Interviewer: This site on a dirigent protein from Euphorbiaceae mixes greasy phenylalanines with charged loops and open backbone groups. How does a nanobody cover the former while satisfying the latter?

The target is: MKGKVFFTWVMILCVVKLNVQGEYHTETVPAIPMKEKITKLSFFYHVNLGGKIPTAVQIAQPNVTRDERQFLPFGTLFAVNNALRVGTKPTSKLIGRAKGLTLAASQEDDKHLILVNYQDIGFITGKFNGSSFIVCSRDPIFEPEHELAVVGGRQKLRMVTGFVKVQTVFIDFASGYGVFKYDVTLFQRLRLASSTDINQYDIV

The starting nanobody is: QVQLQESGGGLVQAGGSLRLSCAASGSVNDIYVTTWYRQAPGKQREWVATMLVDGSTLYASSVEGRFTLSRDNAKNTVYLQMNSLKPEDTAVYYCNLVQSIYLYWGQGTQVTVSS

Predicted structure:
């Protein structure tokens, strides 16, 4: 009697354990109070398609038959590693990189030249060294002032949303060199302290 | 298609003025960027000034305060007013226009500033 009961109980535990292994592990906890922090930062974004060390290179195009005057045909794709700098000069201090993709998304009948950016904007200096935020946005580069959407972030910038105000400083379509001022506004939710202790506001 | 024609170049004494024109014809829409470049003998092409789609203007530091861009939208023409000209402003001046996915060049106009 006792041995049969023990064997049955062990088999039940094995079955229960196998069913848990057939599903992924989850943990759900009650939400805690959150505080929103606003972070503002500014830098200069440098694009260079030319020279010995370009920061953006074409990796795809749709057709081989095209008018030689087409400089950004629909479907052109660039890999980018564009420089973030403290100033407008190409020799200004490097503070980070925008890494990712830029897609040319205008056709012949469009009046505006529209790019679409998929970029990780990461820092190598300062408060946010090793952190980045993500731009996934329409980029109407003919507009001297425009806006980009911030859709996320990593590390110290985890879960940010926000926007970038872009101002054209210099753009030379013929040489493929441009400089833009990025004025960034980020919204980030931070954990509230457990007993009104301010220290927990800095934990996400 | 778009054709560009520069005009208004010539010979002028130092301290004088010239007005360059960049006239666009053909399939011109109302949304384009116009840039002036110049190239002196034996030198690389140099960016001079850009007019953006909203009419805002950008200038190279070497010409700022002396050169002024303006636009006549009815004629699809951008003007470069060049004042207080110096011998170092001597160059062929080229107009460039960008609209949609297309980039266009004019043939250039010679500016010569004698001392």
């Amino acid at each position: 009697m006792k041995g049969k009961v023990f064997f049955t109980w062990v088999m039940i535990l094995c079955v229960v354990k196998l069913n848990v292994q057939g599903e992924y592990h989850t943990e759900t906890v009650p939400a805690i109070p959150m505080k929103e922090k606003i972070t503002k930062l500014s830098f200069f974004y440098h694009v260079n398609l030319g020279g010995k060390i370009p920061t953006a290179v074409q990796i795809a195009q749709p057709n081989v038959t095209r008018d030689e005057r087409q400089f950004l045909p629909f479907g052109t794709l660039f890999a980018v590693n564009n420089a973030l700098r403290v100033g407008t000069k190409p020799t200004s201090k490097l503070i980070g990189r925008a890494k990712g993709l830029t897609l040319a998304a205008s056709q012949e009948d469009d009046k505006h030249l529209i790019l679409v950016n998929y970029q990780d904007i990461g820092f190598i200096t300062g408060k946010f060294n090793g952190s980045s935020f993500i731009v996934c946005s329409r980029d109407p580069i003919f507009e001297p002032e425009h806006e980009l959407a911030v859709v996320g972030g990593r590390q110290k910038l985890r879960m940010v949303t926000g926007f970038v105000k872009v101002q054209t400083v210099f753009i030379d379509f013929a040489s493929g060199y441009g400089v833009f001022k990025y004025d960034v506004t980020l919204f980030q939710r931070l954990r509230l302290a457990s007993s009104t202790d301010i220290n927990q506001y800095d934990i996400v | 298609q778009v054709q560009l024609q520069e005009s208004g170049g010539g010979l002028v004494q130092a301290g004088g003025s010239l007005r360059l024109s960049c006239a666009a014809s053909g399939s011109v829409n109302d949304i384009y960027v116009t840039t002036w470049y110049r190239q002196a003998p034996g030198k690389q092409r140099e960016w001079v000034a850009t007019m953006l789609v909203d009419g805002s203007t950008l200038y190279a530091s070497s010409v700022e305060g002396r050169f002024t861009l303006s636009r006549d939208n009815a004629k699809n023409t951008v003007y470069l007013q060049m004042n207080s000209l110096k011998p170092e402003d001597t160059a062929v001046y080229y107009c460039n226009l960008v609209q949609s996915i297309y980039l266009y060049w004019g043939q250039g106009t010679q500016v010569t500033v004698s001392s």

Designer: It needs both nonpolar contact and well-placed hydrogen bonds. Every structure here, like every gain, loss or tie, is a computational estimate rather than a measurement. Numbering runs sequentially along each chain, without an antibody scheme.

Interviewer: The binder's Ile101, in CDR3, touches target Gln70, Leu72, Pro73, Ser106 and Glu108. Is predicted binding worse or better with p.Ile101Thr?

Designer: Better, so this candidate becomes the parent, the design that mutations build on. Threonine keeps the backbone bond to target Phe71 and hydrogen-bonds to Gln70, which loses its bond to binder Tyr102. A small polar group probably suits these partly polar surroundings.

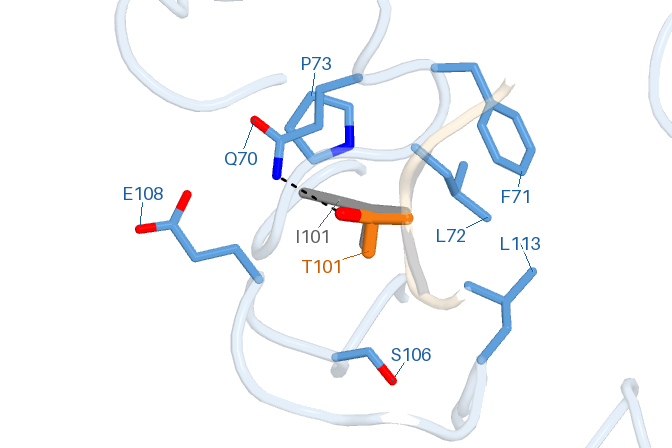
The p.Ile101Thr site, with the old side chain gray, the new one orange and target residues, including Gln70 and Leu72, blue. In every panel, a dashed line is a polar contact in that particular model; the text follows the consensus of the predictions, so the two can differ.

Interviewer: CDR3's Ser100 hydrogen-bonds to the target backbone at Gln107 and Asp110. Is p.Ser100Gly likely to reinforce the interaction?

Designer: No, it likely undermines it severely. Glycine has no hydroxyl to make those bonds, and may also loosen the loop.

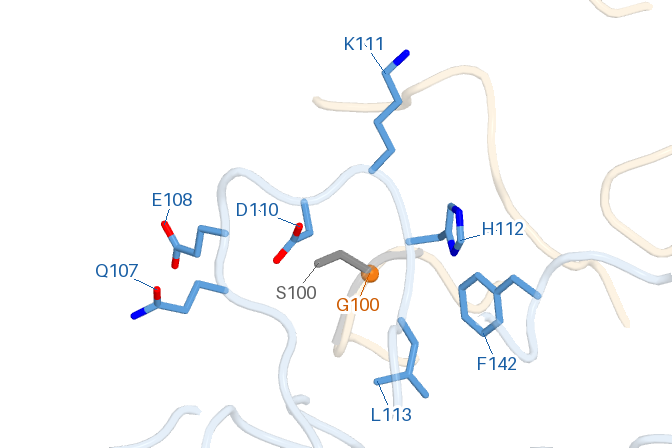
The p.Ser100Gly site beside target Gln107 and Asp110.

Interviewer: CDR3's Leu103 lies against target Phe71 and Ala174, its backbone bonded to Arg69. True or false: p.Leu103Phe would favor binding over the parent.

Designer: False; it is predicted to disfavor binding. Phenylalanine retains Arg69 and Phe71 but loses Ala174, perhaps because a rigid ring fits less well.

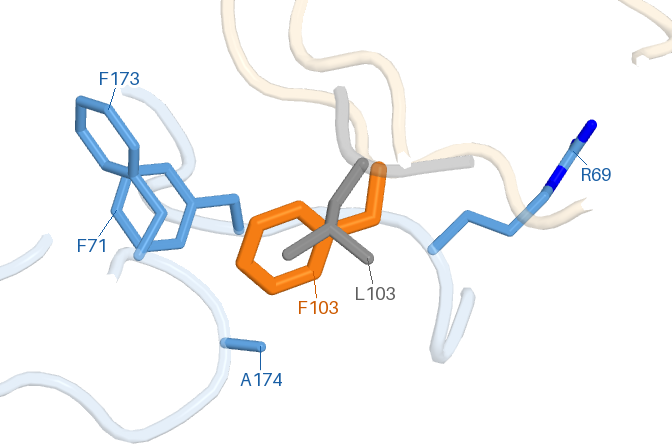
The p.Leu103Phe site with target Phe71 and Ala174.

Interviewer: Binder Thr101 bonds to target Gln70 and contacts Leu72 and Ser106. Would p.Thr101Leu be worth keeping?

Designer: No, modelled binding declines. Leucine trades Gln70 and Leu72 for target Gln107 and Leu113, and binder Ser100 loses its Gln107 bond. With isoleucine also trailing threonine, this position seems to prefer something small and polar.

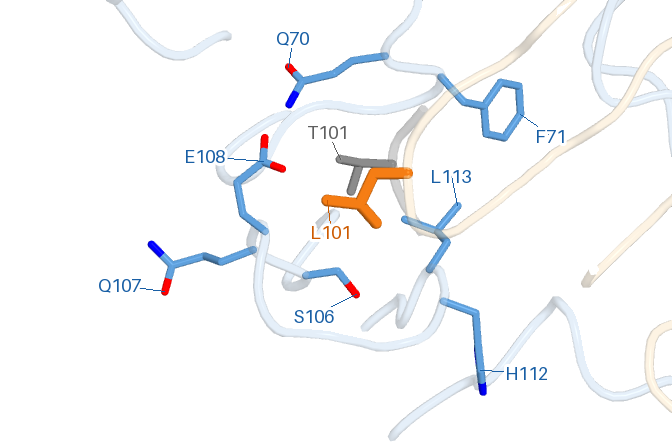
The p.Thr101Leu site among target Gln70, Gln107 and Leu113.

Interviewer: CDR2's Val53 rests on target Phe142. Tell me whether the p.Val53Leu candidate gains or loses affinity.

Designer: It loses a great deal of predicted affinity. Leucine additionally reaches target His112 and Glu143, but binder Asp30 loses its salt bridge to Lys111, and binder Val98 leaves Phe71. The extra length may push neighboring loops out of place.

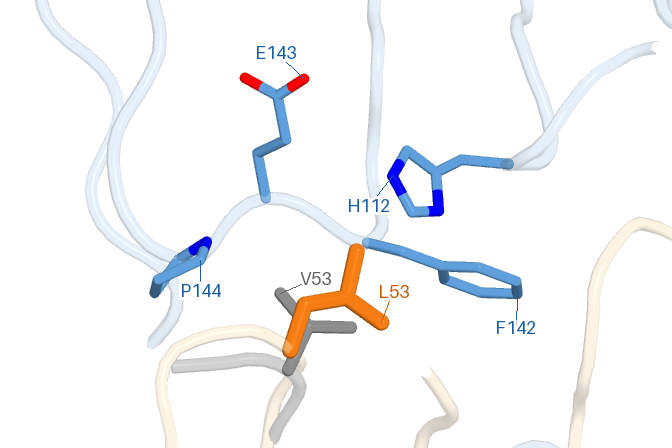
The p.Val53Leu site near target His112, Phe142 and Glu143.

Interviewer: Back to binder Ser100, which holds the target backbone at Gln107 and Asp110. Any binding benefit from p.Ser100Asp?

Designer: None. It's a large predicted liability, and those bonds vanish. Charged aspartate cannot donate a hydrogen bond and sits near the target's acidic Asp110. Taken with glycine, that suggests the hydroxyl matters.

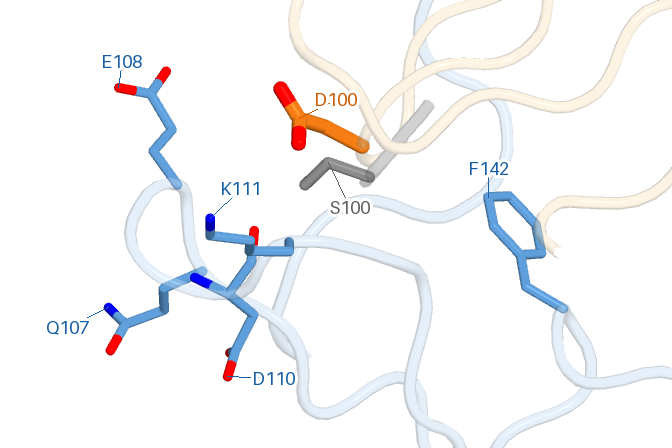
The p.Ser100Asp site beside target Gln107, Glu108 and Asp110.

Interviewer: CDR1's Asn29 contacts target Lys111. Is binding worse or better with p.Asn29Glu?

Designer: Worse, by prediction. Glutamate only grazes the lysine and forms no salt bridge, so opposite charge alone is apparently insufficient.

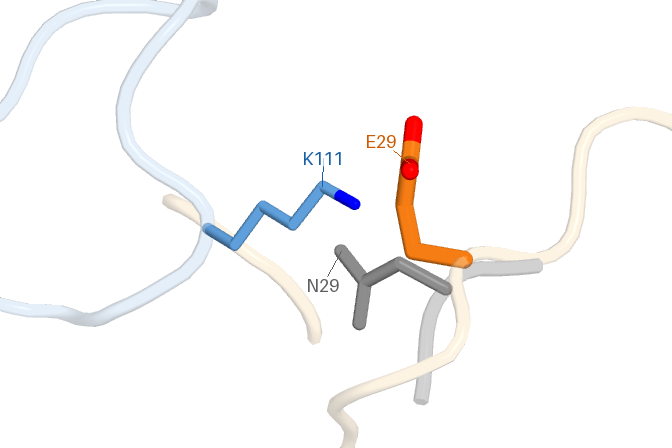
The p.Asn29Glu site next to target Lys111.

Interviewer: CDR2's Thr50 hardly reaches target Ile171. Is the interaction likely to be reinforced by p.Thr50Met?

Designer: Yes, likely reinforced, and this becomes the parent. Methionine settles against target Ile171 and Phe173, while binder Trp47 gains a hydrogen bond to Ile171's backbone. The longer nonpolar chain plausibly fills space that threonine leaves empty.

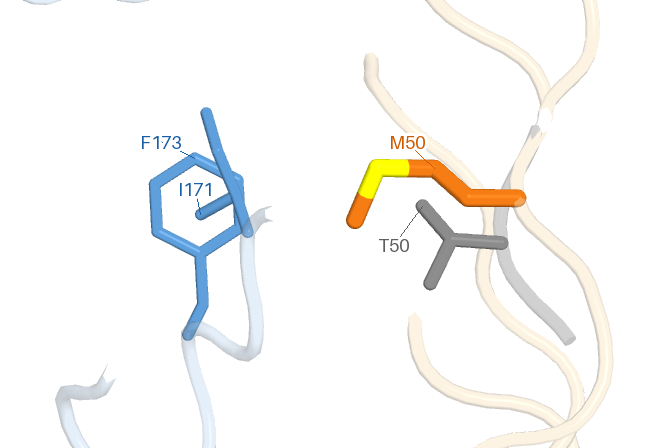
The p.Thr50Met site with target Ile171 and Phe173.

Interviewer: CDR3's Tyr102 lies along target Asp67, Arg69, Gln70 and Glu108, hydrogen-bonding to the last. True or false: p.Tyr102Phe would favor binding.

Designer: False; computed binding is about the same, and the parent stays. The ring contacts persist without the hydrogen bond, which seems to contribute little.

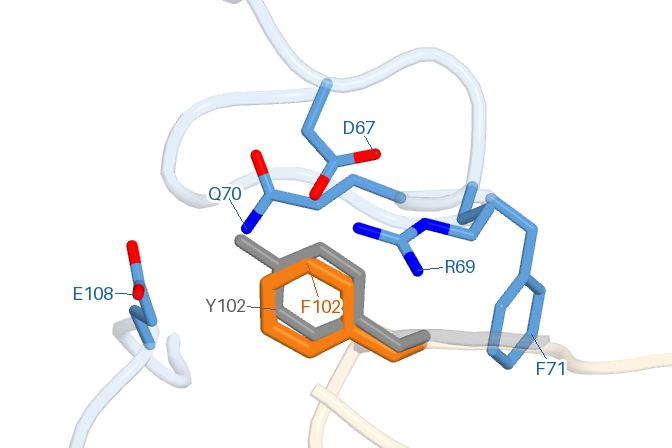
The p.Tyr102Phe site among target Asp67, Arg69 and Glu108.

Interviewer: In this parent, binder Leu103 touches target Phe71 and Phe173. If p.Leu103Phe were adopted here, would it be worth keeping?

Designer: No, predicted binding declines again. The ring keeps Phe71, but both it and binder Val33 lose Phe173, which again suggests a poor shape match.

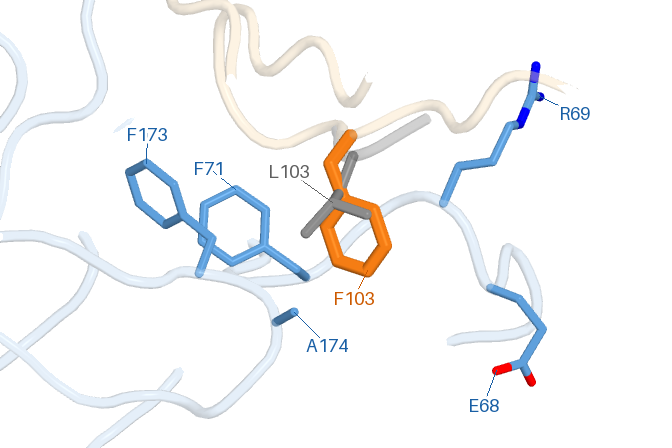
The p.Leu103Phe site with target Phe71 and Phe173.

Interviewer: CDR1's Ile31 contacts target Lys111 and His112, while binder Leu103 meets Phe71 and Phe173. Does p.Ile31Tyr + p.Leu103Met gain or lose affinity?

Designer: It gains predicted affinity, and both mutations enter the parent. Tyrosine adds contact with target Phe142 and a hydrogen bond to Glu143; methionine keeps leucine's partners and adds Ala174. Either could explain the gain, since they arrive together.

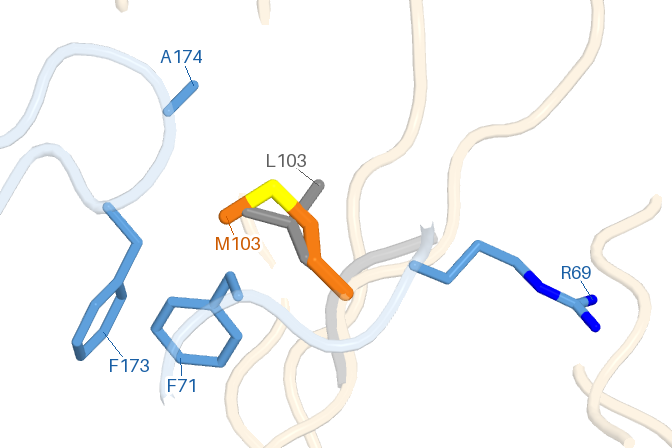
The p.Leu103Met site with target Phe71, Phe173 and Ala174.

Interviewer: Binder Tyr102 still spans target Asp67, Arg69, Gln70 and Glu108. Any binding benefit from p.Tyr102Ser?

Designer: No predicted benefit, no harm, so tyrosine stays. Serine makes only faint contact, while binder Ser100 gains a bond to Glu108's backbone. That may compensate, or the ring may simply matter little.

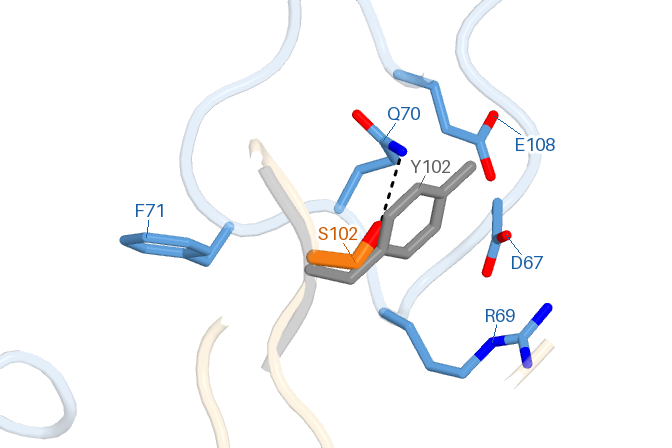
The p.Tyr102Ser site near target Arg69, Gln70 and Glu108.

Interviewer: CDR2's Ser56 skims target Pro144, and CDR3's Val98 nestles among target Phe71, Phe142 and Phe173. Is binding worse or better with p.Ser56Asn + p.Val98Ile?

Designer: Neither; it is essentially unchanged in the model, and the parent stands. Asparagine meets Pro144 more fully and isoleucine keeps the phenylalanines. Binder Thr101 loses its Gln70 bond as Ser100 gains one to target Glu108's backbone, so effects may cancel.

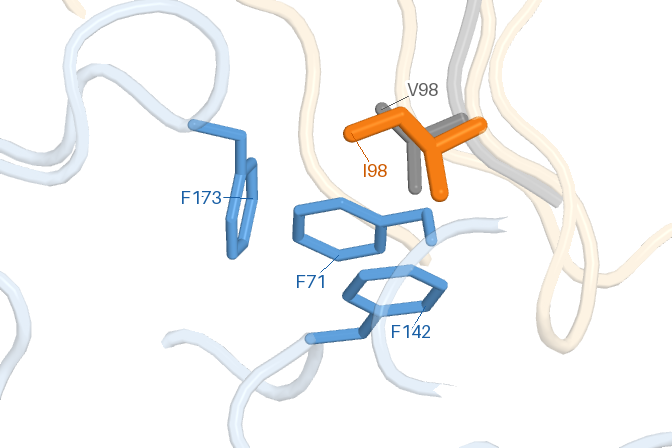
The p.Val98Ile site among target Phe71, Phe142 and Phe173.

Interviewer: Binder Tyr31 touches target Lys111, His112 and Phe142 and bonds to Glu143, while Val98 has those same phenylalanines. Is p.Tyr31Phe + p.Val98Ile likely to reinforce the interaction?

Designer: No, it likely undermines it. Phe31 loses Glu143 and Phe142, and binder Asp30's salt bridge goes too. Ile98 keeps its contacts and also appears in the previous, neutral pair, so the missing hydroxyl is the likelier cause, though it isn't isolated.

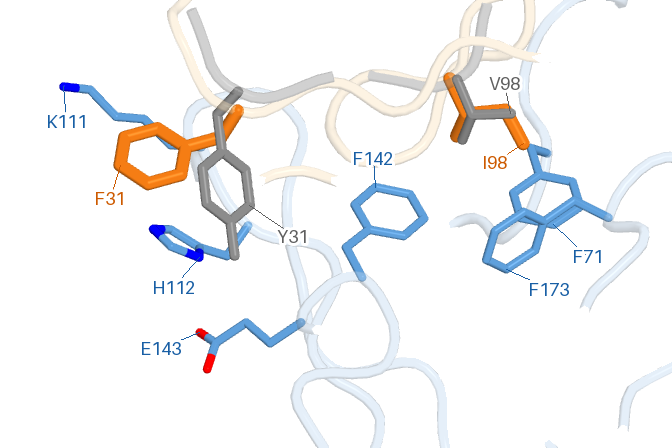
The p.Tyr31Phe + p.Val98Ile sites with target Phe71, Phe142 and Glu143.

Interviewer: Take binder Tyr102 again, against target Asp67, Arg69, Gln70 and Glu108. True or false: p.Tyr102Trp would favor binding.

Designer: False; expected binding hardly moves, so the parent remains. Tryptophan covers the same residues without the Glu108 bond. With phenylalanine and serine also neutral, this position looks permissive.

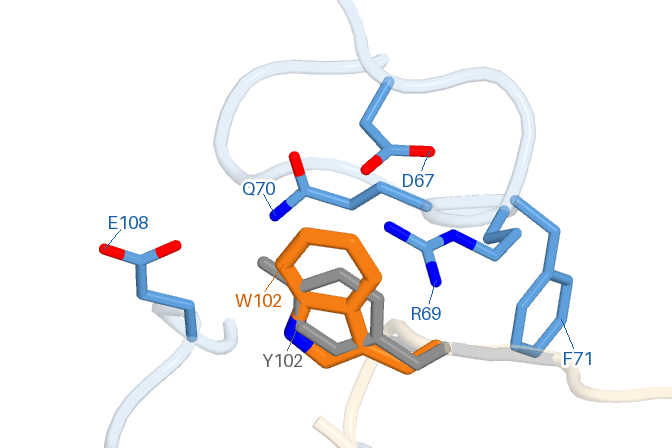
The p.Tyr102Trp site among target Asp67, Arg69 and Glu108.

Interviewer: Which design comes out best overall?

Designer: The one carrying p.Ile31Tyr + p.Thr50Met + p.Ile101Thr + p.Leu103Met. It is predicted to bind far better than the start, with a confidently modelled interface.

Its sequence is: QVQLQESGGGLVQAGGSLRLSCAASGSVNDYYVTTWYRQAPGKQREWVAMMLVDGSTLYASSVEGRFTLSRDNAKNTVYLQMNSLKPEDTAVYYCNLVQSTYMYWGQGTQVTVSS

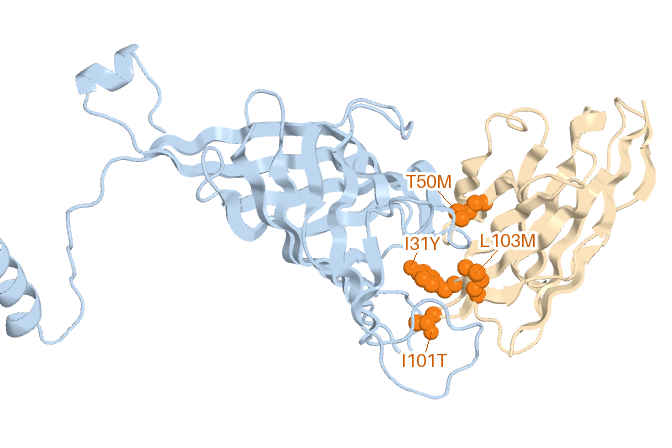
The whole final complex, with the target pale blue, the binder pale orange and side chains that differ from the start as orange spheres.

Interviewer: So what does this target want from a binder?

Designer: The predictions favor well-fitted nonpolar side chains over the target's Phe71, Phe142, Ile171 and Phe173, supplied by binder Val33, Met50, Val53, Val98 and Met103. Framework Tyr37 and Trp47 add hydrogen bonds along the adjoining target strand.

Around that patch they favor hydroxyls: binder Ser100 for the target backbone at Gln107 and Asp110, Thr101 beside Gln70, and probably Tyr31 for Glu143. Binder Asp30 pairs with Lys111, while position 102 accepts small or aromatic residues despite tyrosine's broad contact.

On the binder, they disfavor glycine or aspartate at 100 and leucine at 53 most strongly, followed by phenylalanine at 103, leucine at 101 and glutamate at 29. Extra size seems to help where there is room to fill, and to hurt where it unsettles existing contacts.